Nanobody design against a bacterial BrnT family toxin

Target sequence: MEIEWDEIKRFANLRKHGYDLAEAGMVFETPYLIDLDLRRDYGEDRWIVLGYLKGDLIVLVYTDRGEKARIISLRKATLKERRIYEKRITYRL

Starting nanobody sequence: QVQLVESGGGLVQAGGSLRLSCAASGSTLYKYSVGWYRQAPGKQRELVAAIMTIGSTNYADSVKGRFTLSRDNAKNTVYLQMNSLKPEDTAVYYCNVFGFYEYWGQGTQVTVSS

Predicted complex (target, then binder):
Amino acid sequence: MEIEWDEIKRFANLRKHGYDLAEAGMVFETPYLIDLDLRRDYGEDRWIVLGYLKGDLIVLVYTDRGEKARIISLRKATLKERRIYEKRITYRL
Amino acid sequence: QVQLVESGGGLVQAGGSLRLSCAASGSTLYKYSVGWYRQAPGKQRELVAAIMTIGSTNYADSVKGRFTLSRDNAKNTVYLQMNSLKPEDTAVYYCNVFGFYEYWGQGTQVTVSS
């Protein structure tokens, strides 16, 4: 998956959350949860992803831009979100 | 919210084959990892096979070598090919995605006779 981002948003996300949008591609390399982000009507489809980045469970939001994923935000998961991940991710095959 | 419909179940003799389908509407299935689960009467629902968005597949030991997952993104469908069926495979089969929201469809009944 190819990714893109806004450089101003990249700086803001790093300052606010401590995560670099440019590294978001790593989240897709290990098991993750994904859904449409139903928290608001954004006027476009936004995808919310719960997965790992460098040992941290994180929440990633992106939208499609052609064949690229445009990364919107990247933050640490809450305890509630960790419980969702642990309940629904299954490796016990 | 993605909606999934299972189909392809039925009655089959031991040693036979069935192909189950998991078709999606309301959203694209290719963004999701998809699991097939089964639930026999009086038992807990168990994951039997999963296909990841990166294409890797995993199988429960009880079905390894007999069941094969595949994905057809053009048809927005995931298939479970079940070969060498045993009476122990009798169950209602469900597909689901690895998503934030959890809901289950009606499933498709598979009955394997001796």
């Amino acid at each position: 998956m190819e990714i893109e981002w806004d450089e101003i948003k990249r700086f803001a996300n790093l300052r606010k959350h401590g995560y670099d949008l440019a590294e978001a591609g790593m989240v897709f390399e290990t098991p993750y949860l994904i859904d449409l982000d139903l928290r608001r009507d954004y006027g476009e489809d936004r995808w919310i992803v719960l997965g790992y980045l460098k040992g941290d469970l994180i929440v990633l939001v992106y939208t499609d831009r052609g064949e690229k994923a445009r990364i919107i935000s990247l933050r640490k998961a809450t305890l509630k979100e960790r419980r969702i991940y642990e309940k629904r991710i299954t490796y016990r095959l | 919210q993605v909606q999934l419909v299972e189909s392809g179940g039925g009655l089959v003799q031991a040693g036979g084959s069935l192909r189950l389908s998991c078709a999606a509407s309301g959203s694209t299935l290719y963004k999701y990892s998809v699991g097939w689960y089964r639930q026999a009467p009086g038992k807990q629902r168990e994951l039997v096979a999963a296909i990841m968005t990166i294409g890797s597949t995993n199988y429960a030991d009880s079905v390894k070598g007999r069941f094969t997952l595949s994905r057809d993104n053009a048809k927005n469908t995931v298939y479970l090919q079940m070969n060498s069926l045993k009476p122990e495979d009798t169950a209602v089969y469900y597909c689901n995605v690895f998503g934030f929201y959890e809901y289950w469809g009606q499933g498709t009944q598979v009955t394997v006779s001796s």

The site covered target strands carrying Leu33 to Leu36, Trp47, Ile48, Leu50, Tyr62 and Asp64, a helix bearing Ile84, Lys87, Arg88 and Tyr91, and neighboring loops. Initially, the binder's CDR1 loop lay against target Trp47, while CDR3 reached target Ile34, Asp35 and Arg88. Numbering is sequential along each chain, not by an antibody scheme.

All complexes were modeled, and the binding outcomes drawn from them are predictions, not measurements. Each candidate carried binder substitutions and was compared with the template, the best design up to that point.

The first candidate changed tyrosine 32 to histidine in CDR1 and glycine 99 to tryptophan in CDR3. The predicted effect was strongly negative, and no reliable complex emerged. Binder Tyr32 had packed against target Ile34, Asp35 and Trp47 and hydrogen-bonded to Asp35. Histidine may have covered that patch poorly, or tryptophan may have crowded the interface.

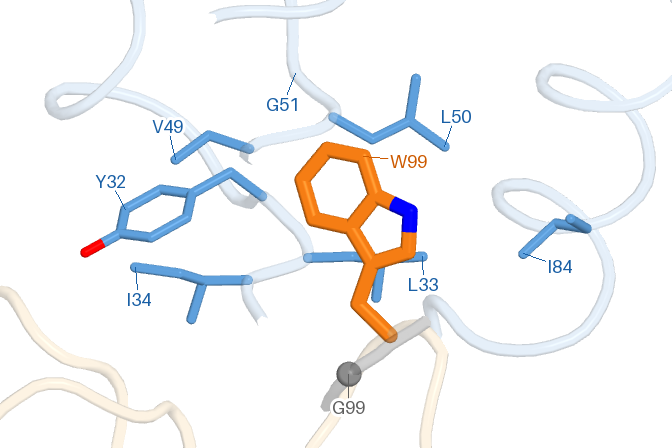
Glycine 99 to tryptophan, overlaid on the template's pose near target Leu33, Ile34 and Leu50, with the old side chain gray, the new orange and target residues blue. These views use one predicted model apiece and draw its polar contacts as dashes; some don't hold up in repeat predictions, and the text doesn't count them.

Changing tyrosine 32 to phenylalanine, threonine 53 to leucine, phenylalanine 98 to leucine and tyrosine 101 to phenylalanine had a large negative predicted effect. The binding mode became uncertain. Phenylalanine at binder position 32 lacked the hydroxyl for bonding to target Asp35, one possible cause among the substitutions.

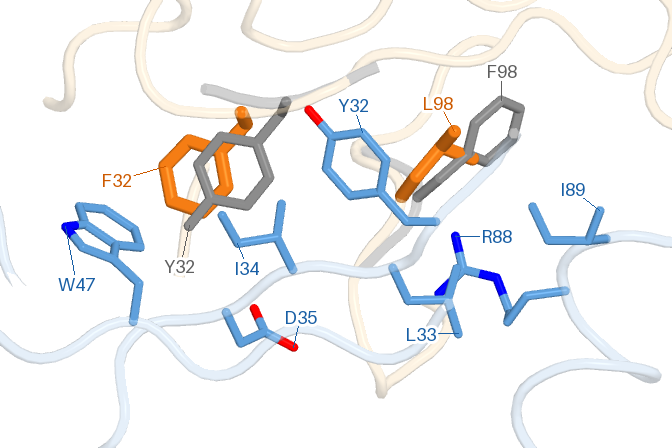
Phenylalanine 98 to leucine and tyrosine 32 to phenylalanine, near target Ile34, Asp35 and Trp47.

With phenylalanine 100 to alanine and glutamate 102 to aspartate, both in CDR3, the predicted effect was sharply negative. Binder Phe100 had rested on target Asp35 and Leu50, and binder Glu102 had formed salt bridges with target Lys87 and Arg88. Aspartate kept the charge, so the missing ring seemed the likelier reason the model could not place this candidate.

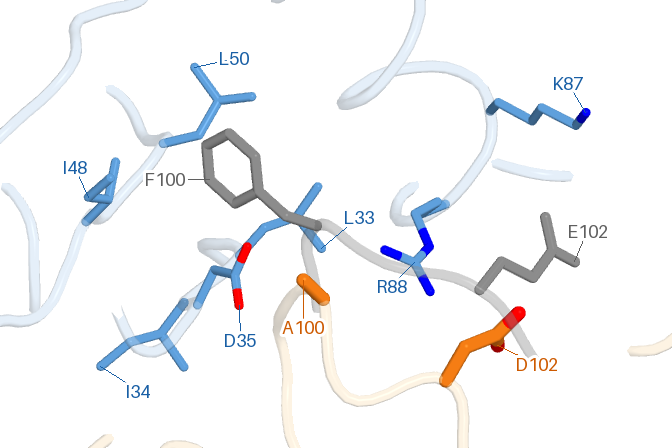
Phenylalanine 100 to alanine and glutamate 102 to aspartate, near target Leu50, Lys87 and Arg88.

Another candidate paired tyrosine 32 to lysine with glycine 99 to asparagine. Its predicted effect was strongly negative, with no dependable pose. Lysine might pair with target Asp35 but offered no ring to lay against target Ile34 and Trp47. Asparagine's contribution could not be separated.

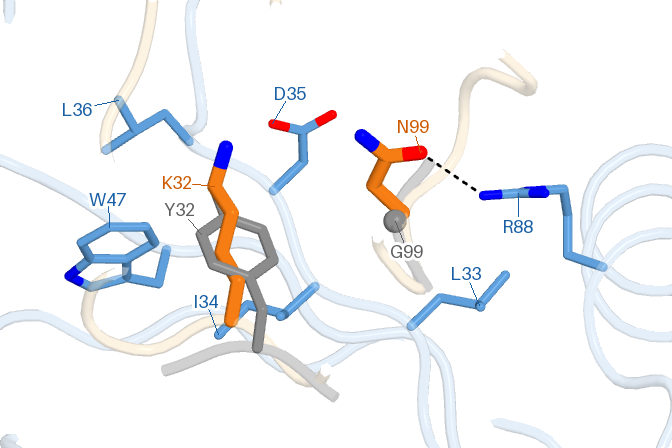
Tyrosine 32 to lysine and glycine 99 to asparagine, near target Ile34, Asp35 and Trp47.

Phenylalanine 98 to asparagine with glutamate 102 to alanine had a positive predicted effect. Binder Phe98 had bonded to target Ile34 backbone to backbone, whereas Asn98 hydrogen-bonded to the backbone of target Arg88 and packed against Arg88 and Tyr91. Binder Thr28 gained contact with target Trp47, and binder Ser33 with target Tyr91. These gains apparently outweighed the salt bridges surrendered by alanine, and this candidate became the template.

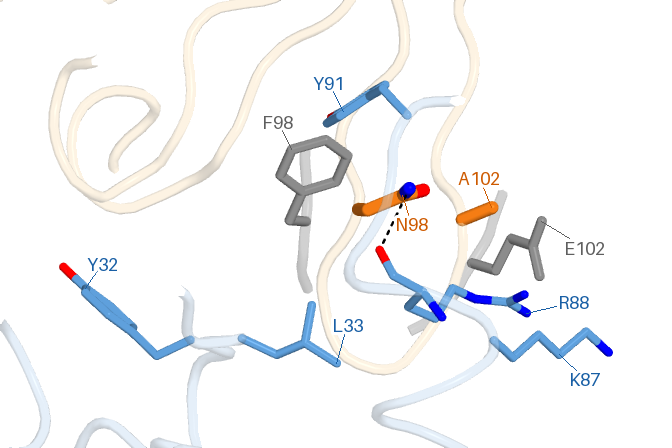
Phenylalanine 98 to asparagine and glutamate 102 to alanine, near target Lys87, Arg88 and Tyr91.

For glycine 26 to valine, serine 33 to valine, phenylalanine 100 to serine and tyrosine 103 to arginine, the predicted effect was heavily negative. No trustworthy complex formed. Binder Phe100 had nestled among target Leu33, Ile34, Ile48, Leu50 and Ile84, a hydrophobic pocket that small, polar serine would probably leave unfilled. Binder Tyr103 had also been hydrogen-bonded to target Asp35.

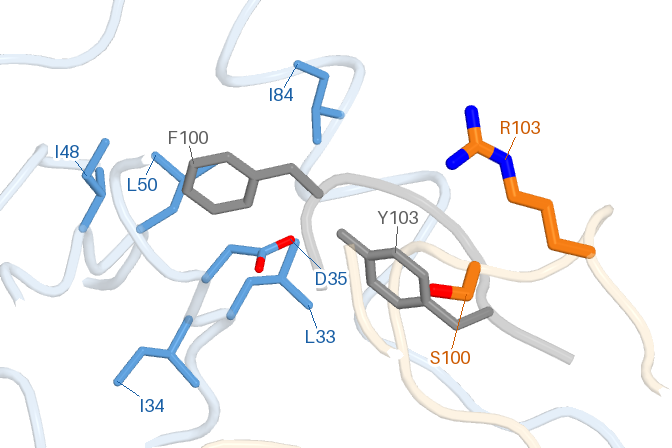
Phenylalanine 100 to serine and tyrosine 103 to arginine, overlaid on the template's pose near target Asp35, Ile48 and Leu50.

A CDR1 candidate combined serine 27 to alanine, threonine 28 to proline and tyrosine 30 to arginine. The predicted effect was positive, and all were carried forward. Local contacts hardly changed, with binder Pro28 resting on target Trp47 as threonine had. Elsewhere, binder Asn98 now hydrogen-bonded to the backbone of target Tyr32 and Ile34, and the backbone of binder Val97 to target Arg88. Proline may have stiffened the loop, though its effect was not isolated.

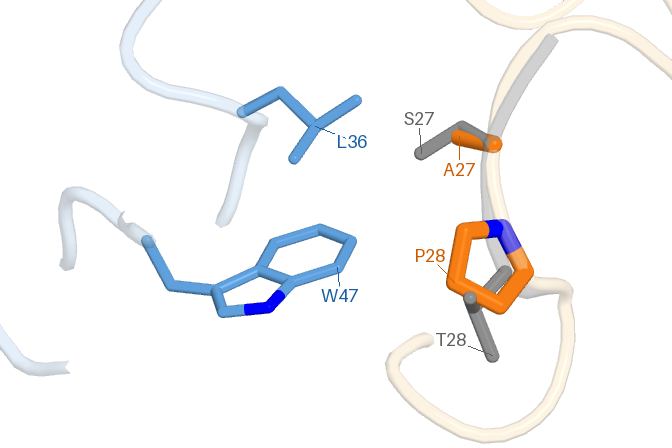
Serine 27 to alanine and threonine 28 to proline, beside target Leu36 and Trp47.

Glycine 35 to valine, asparagine 98 to valine, glycine 99 to glutamine and tyrosine 103 to tryptophan together had a large negative predicted effect. The model found no convincing pose. Valine could not reproduce binder Asn98's side-chain bond to the target backbone, and replacing the glycines added bulk near target Tyr91 and Ile34, either of which may have mattered.

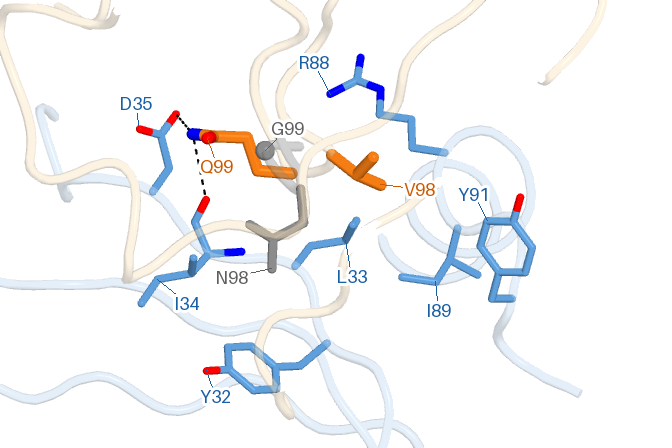
Asparagine 98 to valine and glycine 99 to glutamine, near target Tyr32, Ile34 and Tyr91.

The predicted effect of asparagine 58 to tyrosine, in CDR2, with alanine 102 to aspartate was neutral. Binder Asp102 turned a packing contact with target Arg88 into a salt bridge, while binder Tyr58 only grazed target Arg92. Binder Tyr101 lost contact with target Ile84, perhaps offsetting the gain. The template stayed.

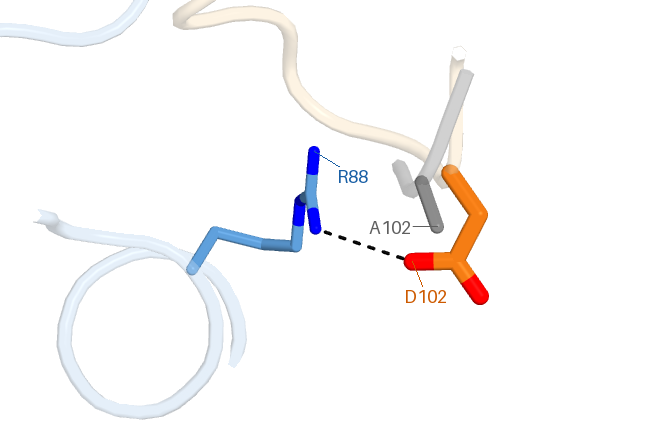
Alanine 102 to aspartate, beside target Arg88.

The next candidate took proline 28 to arginine, lysine 31 to proline, serine 33 to glycine and alanine 50 to valine, with a negative predicted effect. Binder Pro31 still touched target Trp47 but lost lysine's hydrogen bond to target Tyr62 and salt bridge with target Asp64. Binder Arg28 merely brushed the tryptophan that proline had packed against. Both losses plausibly loosened CDR1.

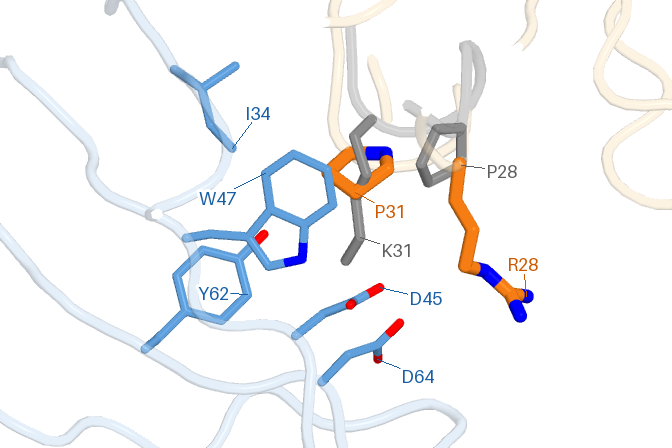
Lysine 31 to proline and proline 28 to arginine, near target Trp47, Tyr62 and Asp64.

When asparagine 98 to phenylalanine, phenylalanine 100 to glycine and alanine 102 to glutamate were combined, the predicted effect was strongly negative. Binder positions 98 and 102 had simply regained their starting residues, so the emptied hydrophobic pocket was the likeliest reason no credible pose remained.

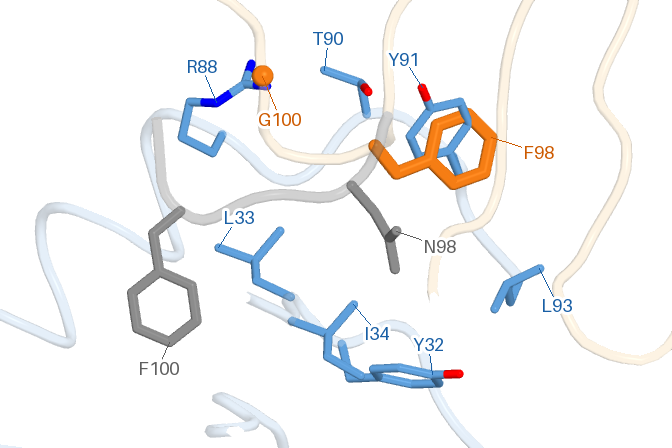
Phenylalanine 100 to glycine and asparagine 98 to phenylalanine, overlaid on the template's pose near target Leu33, Ile34 and Tyr91.

Arginine 30 to aspartate, serine 33 to threonine, glycine 99 to isoleucine and tyrosine 101 to arginine produced a severely negative predicted effect. The complex could not be modeled reliably. Binder Asp30 would bring like charge near target Asp64, branched Ile99 might crowd the target strand, and binder Tyr101 had packed against target Ile84. No single cause stood out.

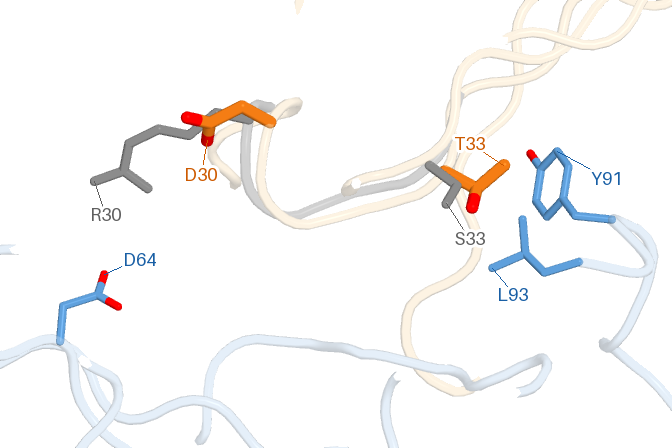
Serine 33 to threonine and arginine 30 to aspartate, overlaid on the template's pose near target Asp64, Tyr91 and Leu93.

Serine 33 to asparagine, glycine 99 to asparagine, tyrosine 101 to aspartate and alanine 102 to aspartate had a positive predicted effect, making a new template. Binder Asn33 packed against target Leu93 and bonded to its backbone, where serine had made only slight contact. Binder Asn96, Asn99 and the Asp101 backbone hydrogen-bonded to target Arg88, and binder Asp102 formed salt bridges with target Lys87 and Arg88. This network apparently outweighed binder Asp101's closeness to the like-charged target Asp35. Its tolerance of Asn99 suggested that lysine 32 had been the problem in their earlier pairing, although the template had changed since.

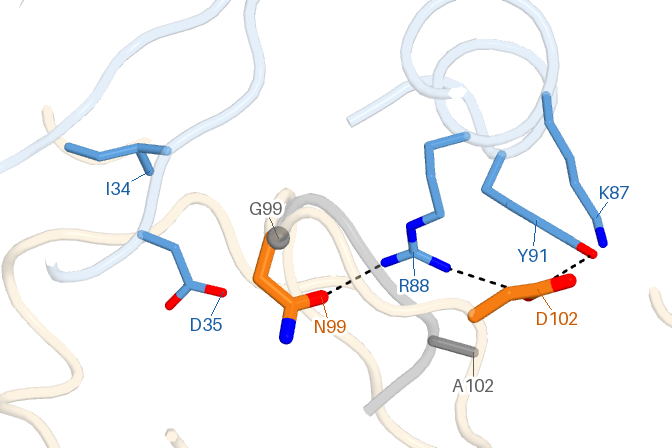
Glycine 99 to asparagine and alanine 102 to aspartate, near target Asp35, Lys87 and Arg88.

For arginine 30 to asparagine, tyrosine 32 to methionine, phenylalanine 100 to tryptophan and aspartate 102 to glutamine, the predicted effect was strongly negative. The binder shifted position, with its Trp100 keeping most pocket contacts but losing target Ile84. Binder Met32 gave up the bond to target Asp35 and most of tyrosine's packing, and uncharged Gln102 lost the salt bridges.

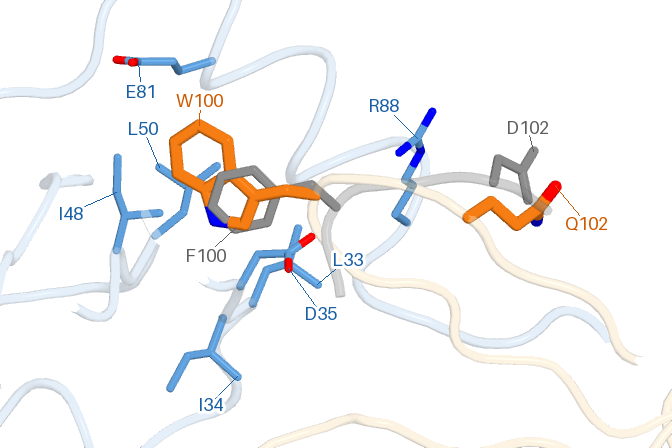
Phenylalanine 100 to tryptophan and aspartate 102 to glutamine, near target Ile48, Leu50 and Arg88.

Tyrosine 32 to arginine with aspartate 102 to glycine had a large negative predicted effect, leaving the pose unresolved. The binder lost both its ring against target Ile34 and Trp47 and its charge beside target Lys87 and Arg88. Earlier templates had managed with alanine at 102, which pointed toward the tyrosine.

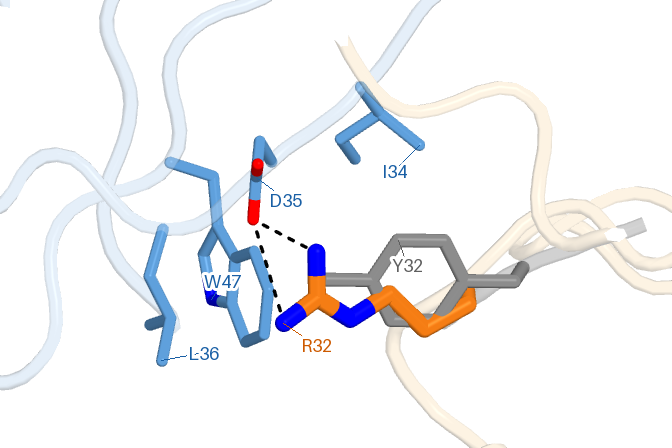
Tyrosine 32 to arginine, near target Ile34, Asp35 and Trp47.

A candidate with asparagine 33 to tyrosine and asparagine 99 to serine had a negative predicted effect. Binder Tyr33 leaned on target Arg92 instead of bonding to target Leu93, and binder Ser99 kept only the backbone bond to target Arg88. Framework residues Tyr37 and Trp104 also lost their packing against target Tyr91.

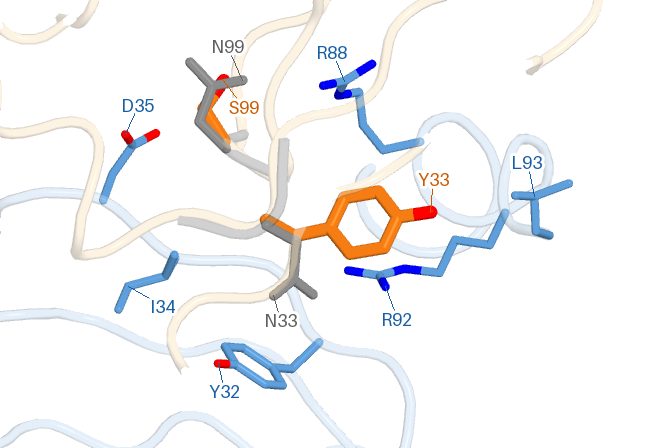
Asparagine 99 to serine and asparagine 33 to tyrosine, near target Arg88, Arg92 and Leu93.

The best design carried Ala27, Pro28, Arg30, Asn33, Asn98, Asn99, Asp101 and Asp102. Its interface was modeled with confidence, and its predicted improvement over the start was large.

Final nanobody sequence: QVQLVESGGGLVQAGGSLRLSCAASGAPLRKYNVGWYRQAPGKQRELVAAIMTIGSTNYADSVKGRFTLSRDNAKNTVYLQMNSLKPEDTAVYYCNVNNFDDYWGQGTQVTVSS

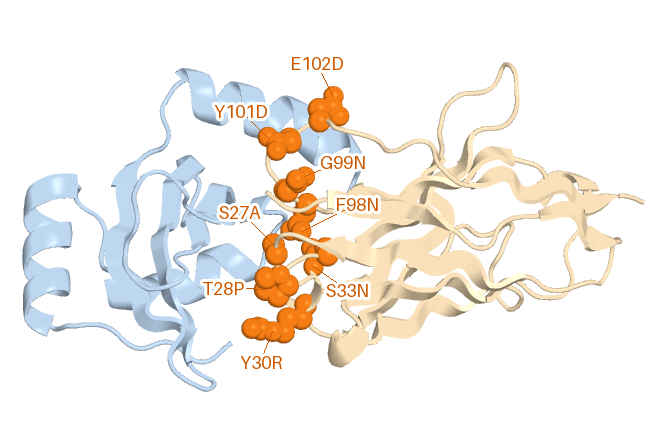
The final complex, with the target pale blue, the binder pale orange and side chains that differ from the start as orange spheres.

Overall, the predictions favored keeping binder Phe100 in the pocket formed by target Leu33, Ile34, Ile48, Leu50 and Ile84, and binder Tyr32 against target Ile34, Asp35 and Trp47. Every candidate replacing either fared far worse, though always alongside other substitutions. In CDR1, they also favored Pro28 on target Trp47, positively charged Lys31 reaching target Tyr62 and Asp64, and Asn33 bonding to target Leu93. In CDR3, they favored compact polar side chains, with Asn98 facing the target backbone and Asn99 and Asp102 engaging target Arg88, although acidity at 102 did not ensure a gain. Framework Tyr37 and Trp104 supplied aromatic packing on target Tyr91. The predictions argued against shrinking or enlarging binder Phe100, replacing binder Tyr32 even conservatively, stripping the charge from position 31, and putting bulky or branched side chains at 99.